Q: The target is a putative CBS domain containing membrane protein from Microthrixaceae, possibly just one domain of it: MELAGSAVQRTLGGMSDKAAPSISEVMTTEVITADRSQALSEVYDLFESRNIHHLPVMDGQKPVGMVSASDVLRLVYDIEDPTDRMMRSMLDHQFNIDDAMTADLDTLTVDATVRDAADRLSGGDYHSVVVIDAVGHLAGIVTSTDLIRYLRDHV

The starting design is a 93-residue minibinder: GEEEEDSDLSRLLRFFRRLGDGETGEEARREYEENIRRLRDRYADDERARAAIDEFDRAFYRFFDGDADRDEFQSAVLRFIQALVRARDERRR

The predicted pose of the binder on its target:
Amino acid sequence: MELAGSAVQRTLGGMSDKAAPSISEVMTTEVITADRSQALSEVYDLFESRNIHHLPVMDGQKPVGMVSASDVLRLVYDIEDPTDRMMRSMLDHQFNIDDAMTADLDTLTVDATVRDAADRLSGGDYHSVVVIDAVGHLAGIVTSTDLIRYLRDHV
Amino acid sequence: GEEEEDSDLSRLLRFFRRLGDGETGEEARREYEENIRRLRDRYADDERARAAIDEFDRAFYRFFDGDADRDEFQSAVLRFIQALVRARDERRR
Repeated sequence: MELAGSAVQRTLGGMSDKAAPSISEVMTTEVITADRSQALSEVYDLFESRNIHHLPVMDGQKPVGMVSASDVLRLVYDIEDPTDRMMRSMLDHQFNIDDAMTADLDTLTVDATVRDAADRLSGGDYHSVVVIDAVGHLAGIVTSTDLIRYLRDHV
Repeated sequence: GEEEEDSDLSRLLRFFRRLGDGETGEEARREYEENIRRLRDRYADDERARAAIDEFDRAFYRFFDGDADRDEFQSAVLRFIQALVRARDERRR
């Protein structure tokens, strides 16, 4: 009884061995962000209204952190008998964005490749990769979904 | 009643925390199904709450089946908690 070698080896198209696509071809450039001074309840509302998973935190034009829905959940999991008002009051008066965000950003520059972004995202964290320009300002964001969408559209 | 409803929401929050910490498998799926059944019974007459429950149920199985990653699932959890808290506040009025 033989086993058919049907391993379909599908590399990510031209990304694997030729001119790797620039990260700018896959990144989201109209990025919803939070200002570092915003109330955390505003971040809470953005996750509901925008169907986003991660939100860069900005100090001026410079990204200084990332906040995720998981980060907000960690702050609300222990609330006993929560109401909408209690959640908002707690988020605004007992915490600030710095309490929720991850400040050690992994960043890539606009001249990075899709492979560079894939390497970062495949490393175990489920965070977005923040893309910055030459002066350190936010240029865009890349998620695993962006990479998968790019692959879908180019295979 | 009121105490049962309050206990259910607090218990649900702790359950989602455990799922987010990686406590998955057959026992977690069974516990999920018990929780969702109770919520459907509790909110049977609330069209908006029913829709939120249905939406979350789809998100849970996408996650359980490996079609959604953890970040997508945690976003769905947050949105679901937001919907449930609002539905609960509306019932108390």

How does it sit?

A: All structures and binding effects here are computed, not measured. The binder uses helices 1 and 4. On helix 4, L78 nestles among target Y44, F47, A69, V72 and L73. Helix 1 lies along target Y77, D78, D81 and P82. Each mutant of the binder is made from, and compared with, the best design so far, the incumbent.

Q: What does D69W+R79D do?

A: Binder D69, in a loop, has no lasting contact; R79 hydrogen-bonds to target E48's backbone. Predicted affinity falls sharply, and no reliable pose emerges. Aspartate may be repelled by that glutamate, though the tryptophan could also matter.

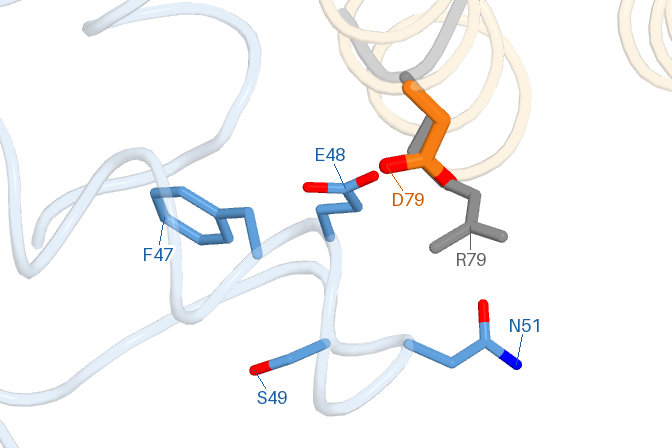
R79D near target F47 and E48, with the old side chain gray, the new one orange and target residues blue. The close-ups each come from a single predicted structure, whose polar contacts are dashed; the text counts only contacts that most of the models share.

Q: And R17L+L78G+R79Q?

A: Binder R17 touches target Y77 and salt-bridges D78, L78 fills the hydrophobic patch, and R79 makes its backbone bond. Predicted binding is greatly reduced, with no dependable placement. Glycine probably empties the patch and loosens the helix, while leucine cannot keep the salt bridge.

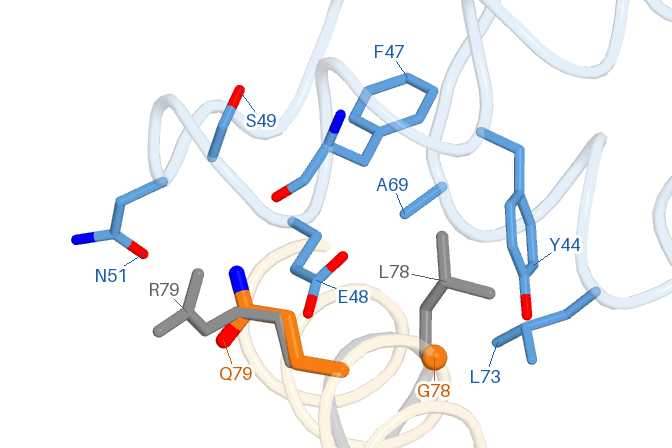
L78G and R79Q, overlaid on the earlier pose, near target Y44, F47 and L73.

Q: What about R14K+R17N+R86K?

A: Binder R14 has no steady partner, while R17 and R86 pair with target D78 and E48. This mutant is predicted to bind far worse, its position uncertain. Only R17N removes a charge, making it the likeliest cause.

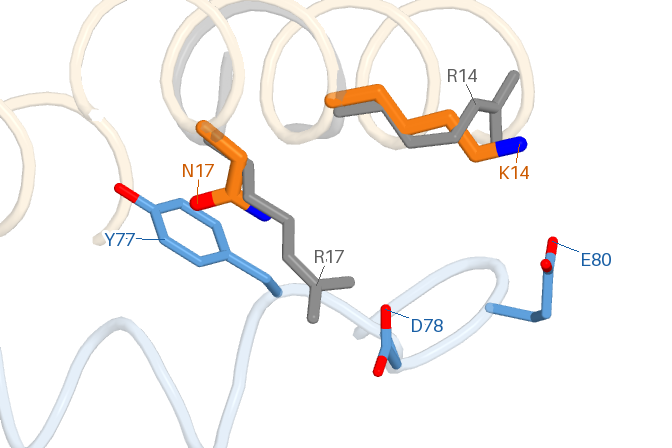
R17N and R14K, overlaid on the earlier pose, near target Y77, D78 and E80.

Q: How does V77W+Q82V fare?

A: Binder V77 touches target L73; Q82 lies against target Y44 and E48, hydrogen-bonding to the tyrosine's backbone. Predicted affinity falls steeply, leaving no trustworthy pose. Tryptophan may be too bulky, and valine too short.

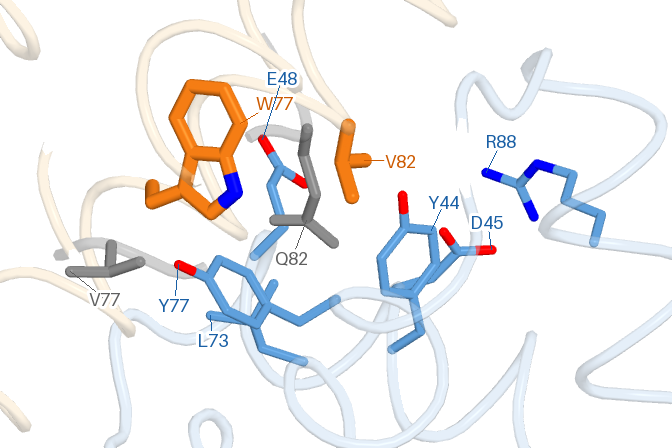
Q82V and V77W with target Y44, E48 and L73.

Q: And F16Y+S75R+R79E?

A: Binder F16 rests on target Y77, S75 hydrogen-bonds to target H53, and R79 to target E48's backbone. Predicted binding is much reduced, without a settled arrangement. Arginine may crowd the histidine, and position 79 again brings acid near acid.

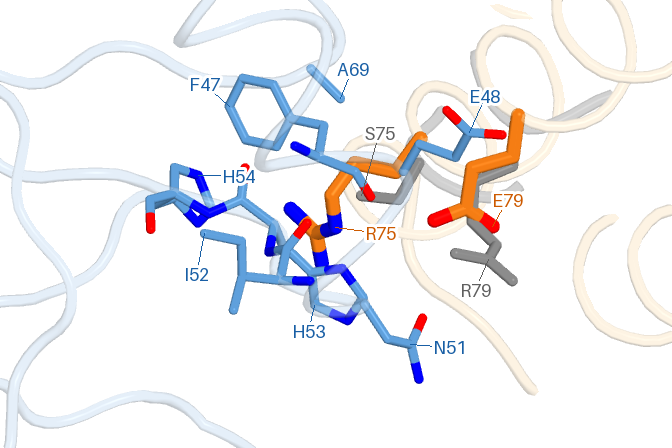
S75R and R79E, overlaid on the earlier pose, near target E48 and H53.

Q: What does R79Q+R86K do?

A: Both binder arginines engage target E48, and R86 also sits near the like-charged target R88. Predicted affinity rises, making this the incumbent. Q79 bonds to target F47's backbone, while K86 keeps the salt bridge and touches target D84. Binder S10 and R88 gain hydrogen bonds to target D81. Better polar pairing may explain the gain, and the earlier losses involving these mutations probably came from their companions.

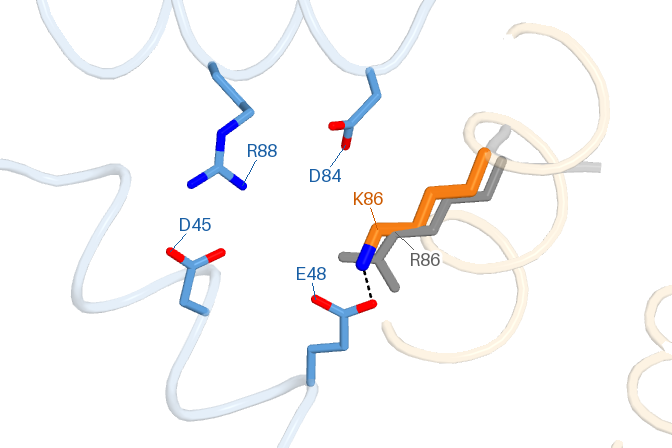
R86K among target E48, D84 and R88.

Q: What about L13M+Q82I?

A: Binder L13 touches target P82, and Q82 meets target Y44 and E48. Predicted binding is reduced. M13 adds contact with target Y77; I82 keeps its neighbors but cannot make the hydrogen bond. Binder S75 also loses its bond to target H53, and L78 its contact with target Y44, suggesting that helix 4 sits less snugly.

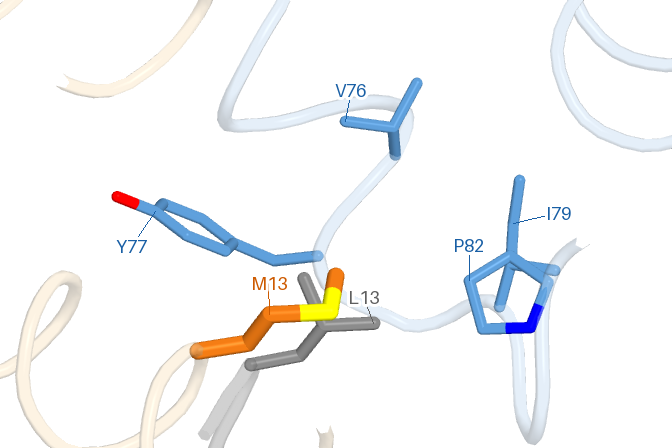
L13M near target Y77 and P82.

Q: And S10I+L13Y+E72T?

A: Binder S10 hydrogen-bonds to target D81, while L13 and E72 touch target P82 and H53. The mutant is predicted to bind much worse and cannot be placed reliably. Isoleucine gives up serine's hydroxyl, and tyrosine may crowd the target loop.

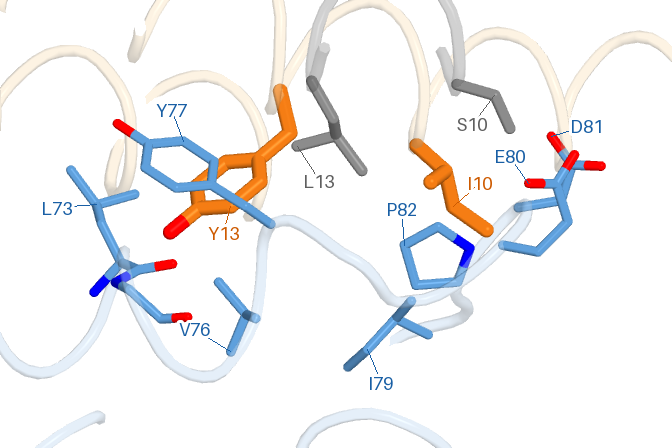
S10I and L13Y, overlaid on the earlier pose, near target Y77, D81 and P82.

Q: How does F16I+E72A+Q82L fare?

A: Binder F16 meets target Y77, E72 meets target H53, and Q82 bonds to target Y44. Predicted affinity falls a long way, with no convincing pose. Losing the aromatic contact is one plausible cause among the three changes.

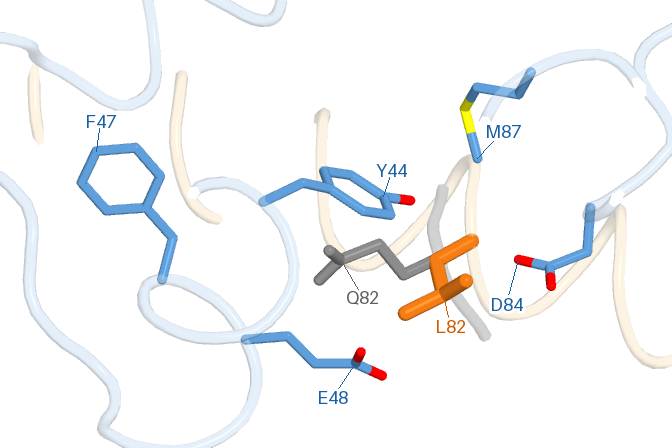
Q82L near target Y44, F47 and E48.

Q: What about Q74L+Q82I?

A: Binder Q74 lies against target S70 and L73, and Q82 against target Y44 and E48. Predicted binding is severely reduced, and the pose is unresolved. The other Q82I mutant loses less, so suspicion falls on Q74L, perhaps because that spot prefers a polar group.

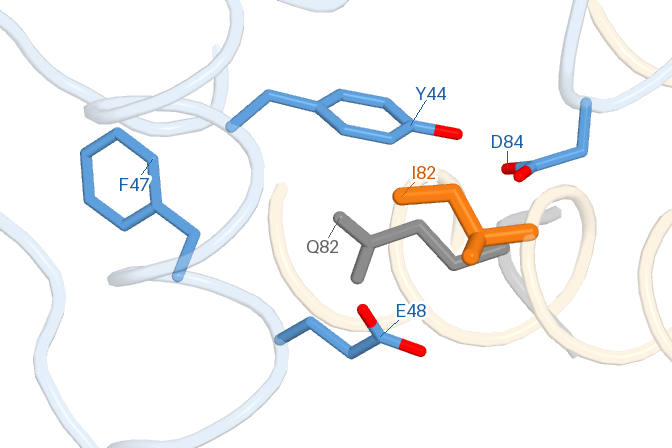
Q82I, overlaid on the earlier pose, near target Y44 and E48.

Q: And S7H+R88L?

A: Binder S7 grazes target D81; binder R88 hydrogen-bonds to the backbone of target D81 and P82. Predicted affinity falls sharply. The binder adopts another pose, with H7 on target H53 and L88 lacking a stable partner. The arginine probably helps hold the original orientation.

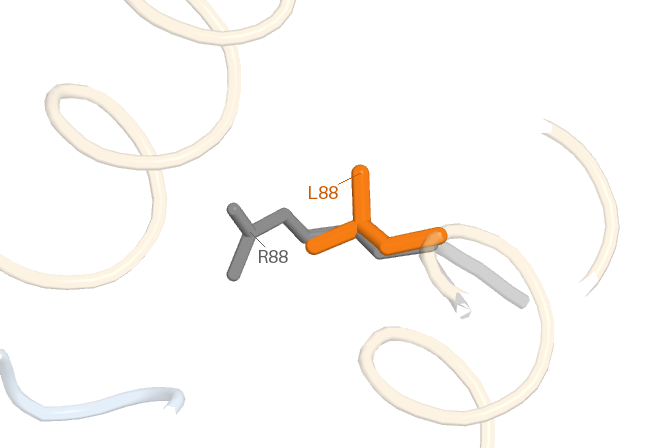
R88L, with the old binder overlaid on the new pose and no target residue close enough to draw.

Q: What does G20H+S75T do?

A: Binder G20 has no lasting contact, and S75 bonds to target H53. Predicted binding is improved, and this becomes the incumbent. H20 touches and hydrogen-bonds to target S70, R74 and Y77, while T75 preserves serine's contacts. Binder D21 gains a salt bridge to target R74, and Q74 a bond to target Y77, although binder R70 now nears the positive target R74. Histidine filling unused space seems the likelier contributor, but neither mutation appears alone.

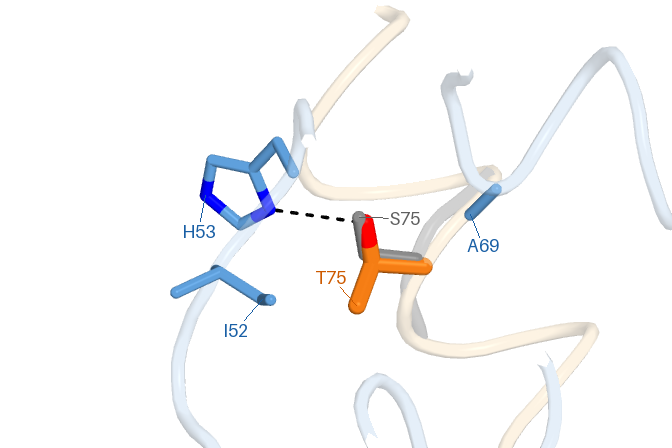
S75T beside target I52, H53 and A69.

Q: How about F16Y+K86A?

A: Binder F16 rests on target Y77; K86 pairs with target E48 and touches D84. This one is predicted to bind far worse, with no credible placement. Alanine removes the salt bridge, and tyrosine's hydroxyl may fit poorly, since both F16Y mutants lose heavily.

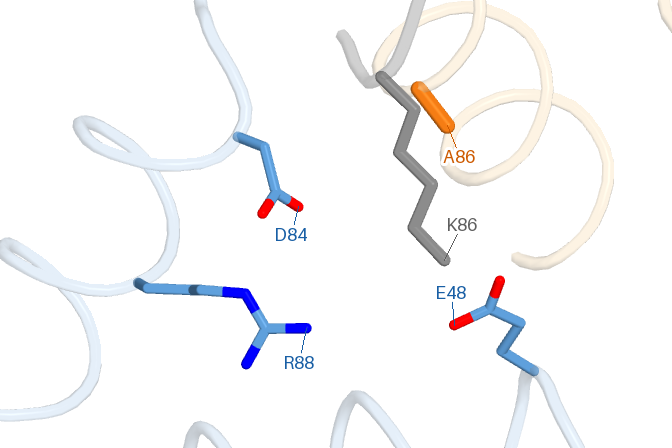
K86A near target E48, D84 and R88.

Q: And R17E+Q79F?

A: Binder R17 pairs with target D78, and Q79 bonds to target F47's backbone. Predicted affinity falls steeply, leaving the pose in doubt. Charge reversal probably turns attraction into repulsion, and phenylalanine cannot supply the hydrogen bond.

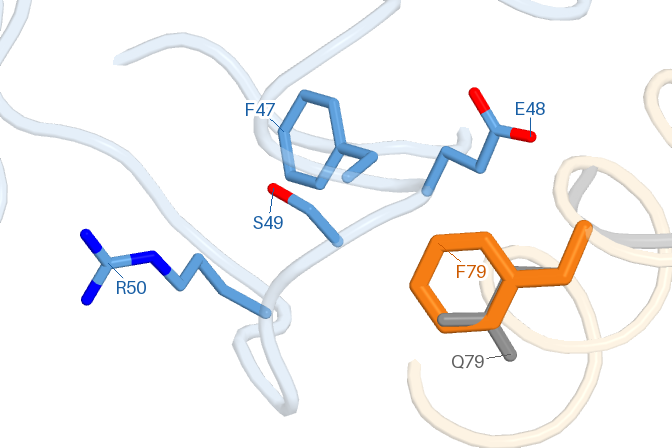
Q79F, overlaid on the earlier pose, near target F47, E48 and R50.

Q: What about F16Q+D71N+L78I?

A: Binder F16 meets target Y77, D71 contacts target H53, H54 and H127, and L78 occupies the hydrophobic patch. Predicted binding is greatly reduced. In a changed pose, I78 lies on target P82, D84 and M87, Q16 brushes target E48, and N71 has no steady contact. Leucine's shape may matter, though the other mutations could equally drive the shift.

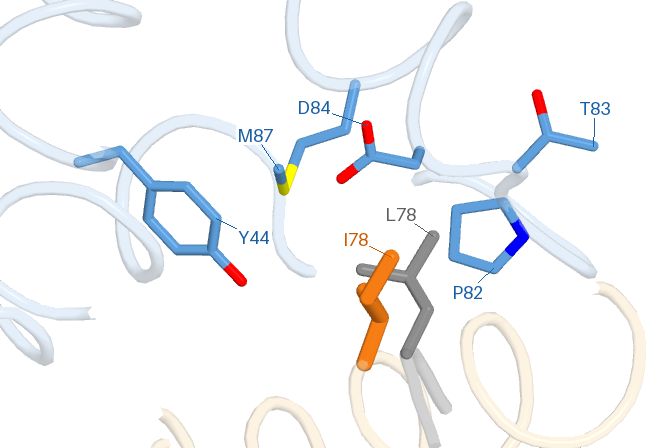
L78I near target P82, D84 and M87, with the old binder overlaid on the new pose.

Q: How does L9Y+L13M+Q82I fare?

A: Binder L9 and L13 touch target P82, and Q82 bonds to target Y44. Predicted affinity rises, so this becomes the incumbent. Y9 covers target D81 and P82, M13 only skims target Y77, and I82 rests on target Y44 and E48. Binder I81 gains contact with target V76, though some hydrogen bonds disappear elsewhere. Since L13M+Q82I loses on an earlier incumbent, tyrosine's broader surface may make the difference, but G20H+S75T is now present too.

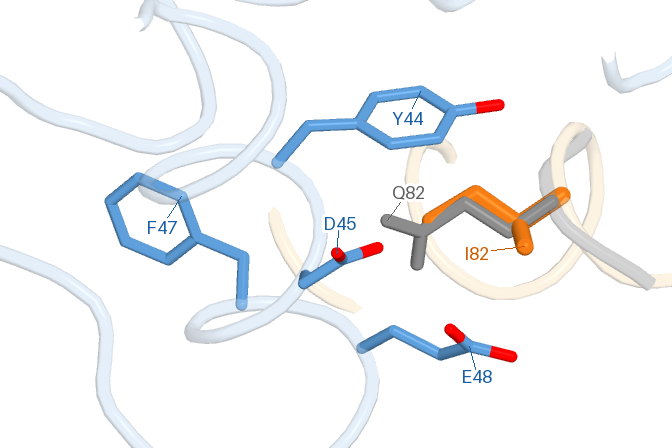
Q82I beside target Y44, F47 and E48.

Q: Which design is best overall?

A: This incumbent, carrying L9Y+L13M+G20H+S75T+R79Q+Q82I+R86K. It has a confidently modelled interface and is predicted to bind far better than the start: GEEEEDSDYSRLMRFFRRLHDGETGEEARREYEENIRRLRDRYADDERARAAIDEFDRAFYRFFDGDADRDEFQTAVLQFIIALVKARDERRR

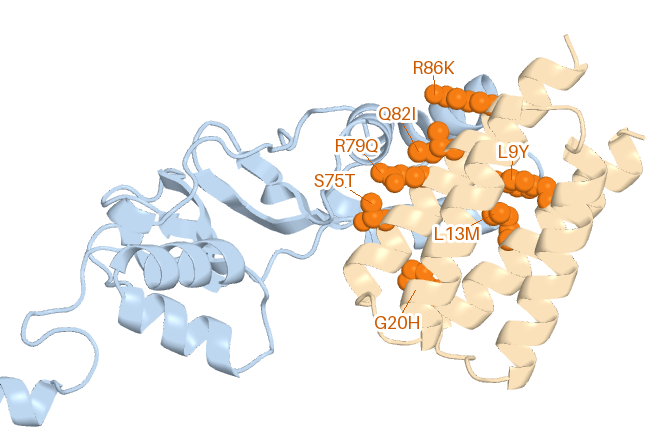
The final complex, target pale blue and binder pale orange, with side chains that differ from the start as orange spheres.

Q: What does this target want from a binder?

A: The predictions favor a hydrophobic center: binder L78 in the patch around target F47, flanked by aliphatic V77 and I81, with F16 against target Y77. Around it they favor positive charges at binder 17 and 86, facing target D78 and E48, and hydrogen-bond donors Q79 and R88 reaching the target's backbone. Small hydroxyl side chains suit binder 10 and 75, and polar ones 71 and 74. The best design also has histidine at 20 reaching target S70 and Y77, and tyrosine at 9 over target P82. Isoleucine at binder 82 depends on context.

The predictions disfavor acids at binder 17 or 79, great bulk at 75 or 77, alanine at 86, and the replacements tried for F16, L78 or R88. Because every mutant combines mutations, each single-position preference remains an inference.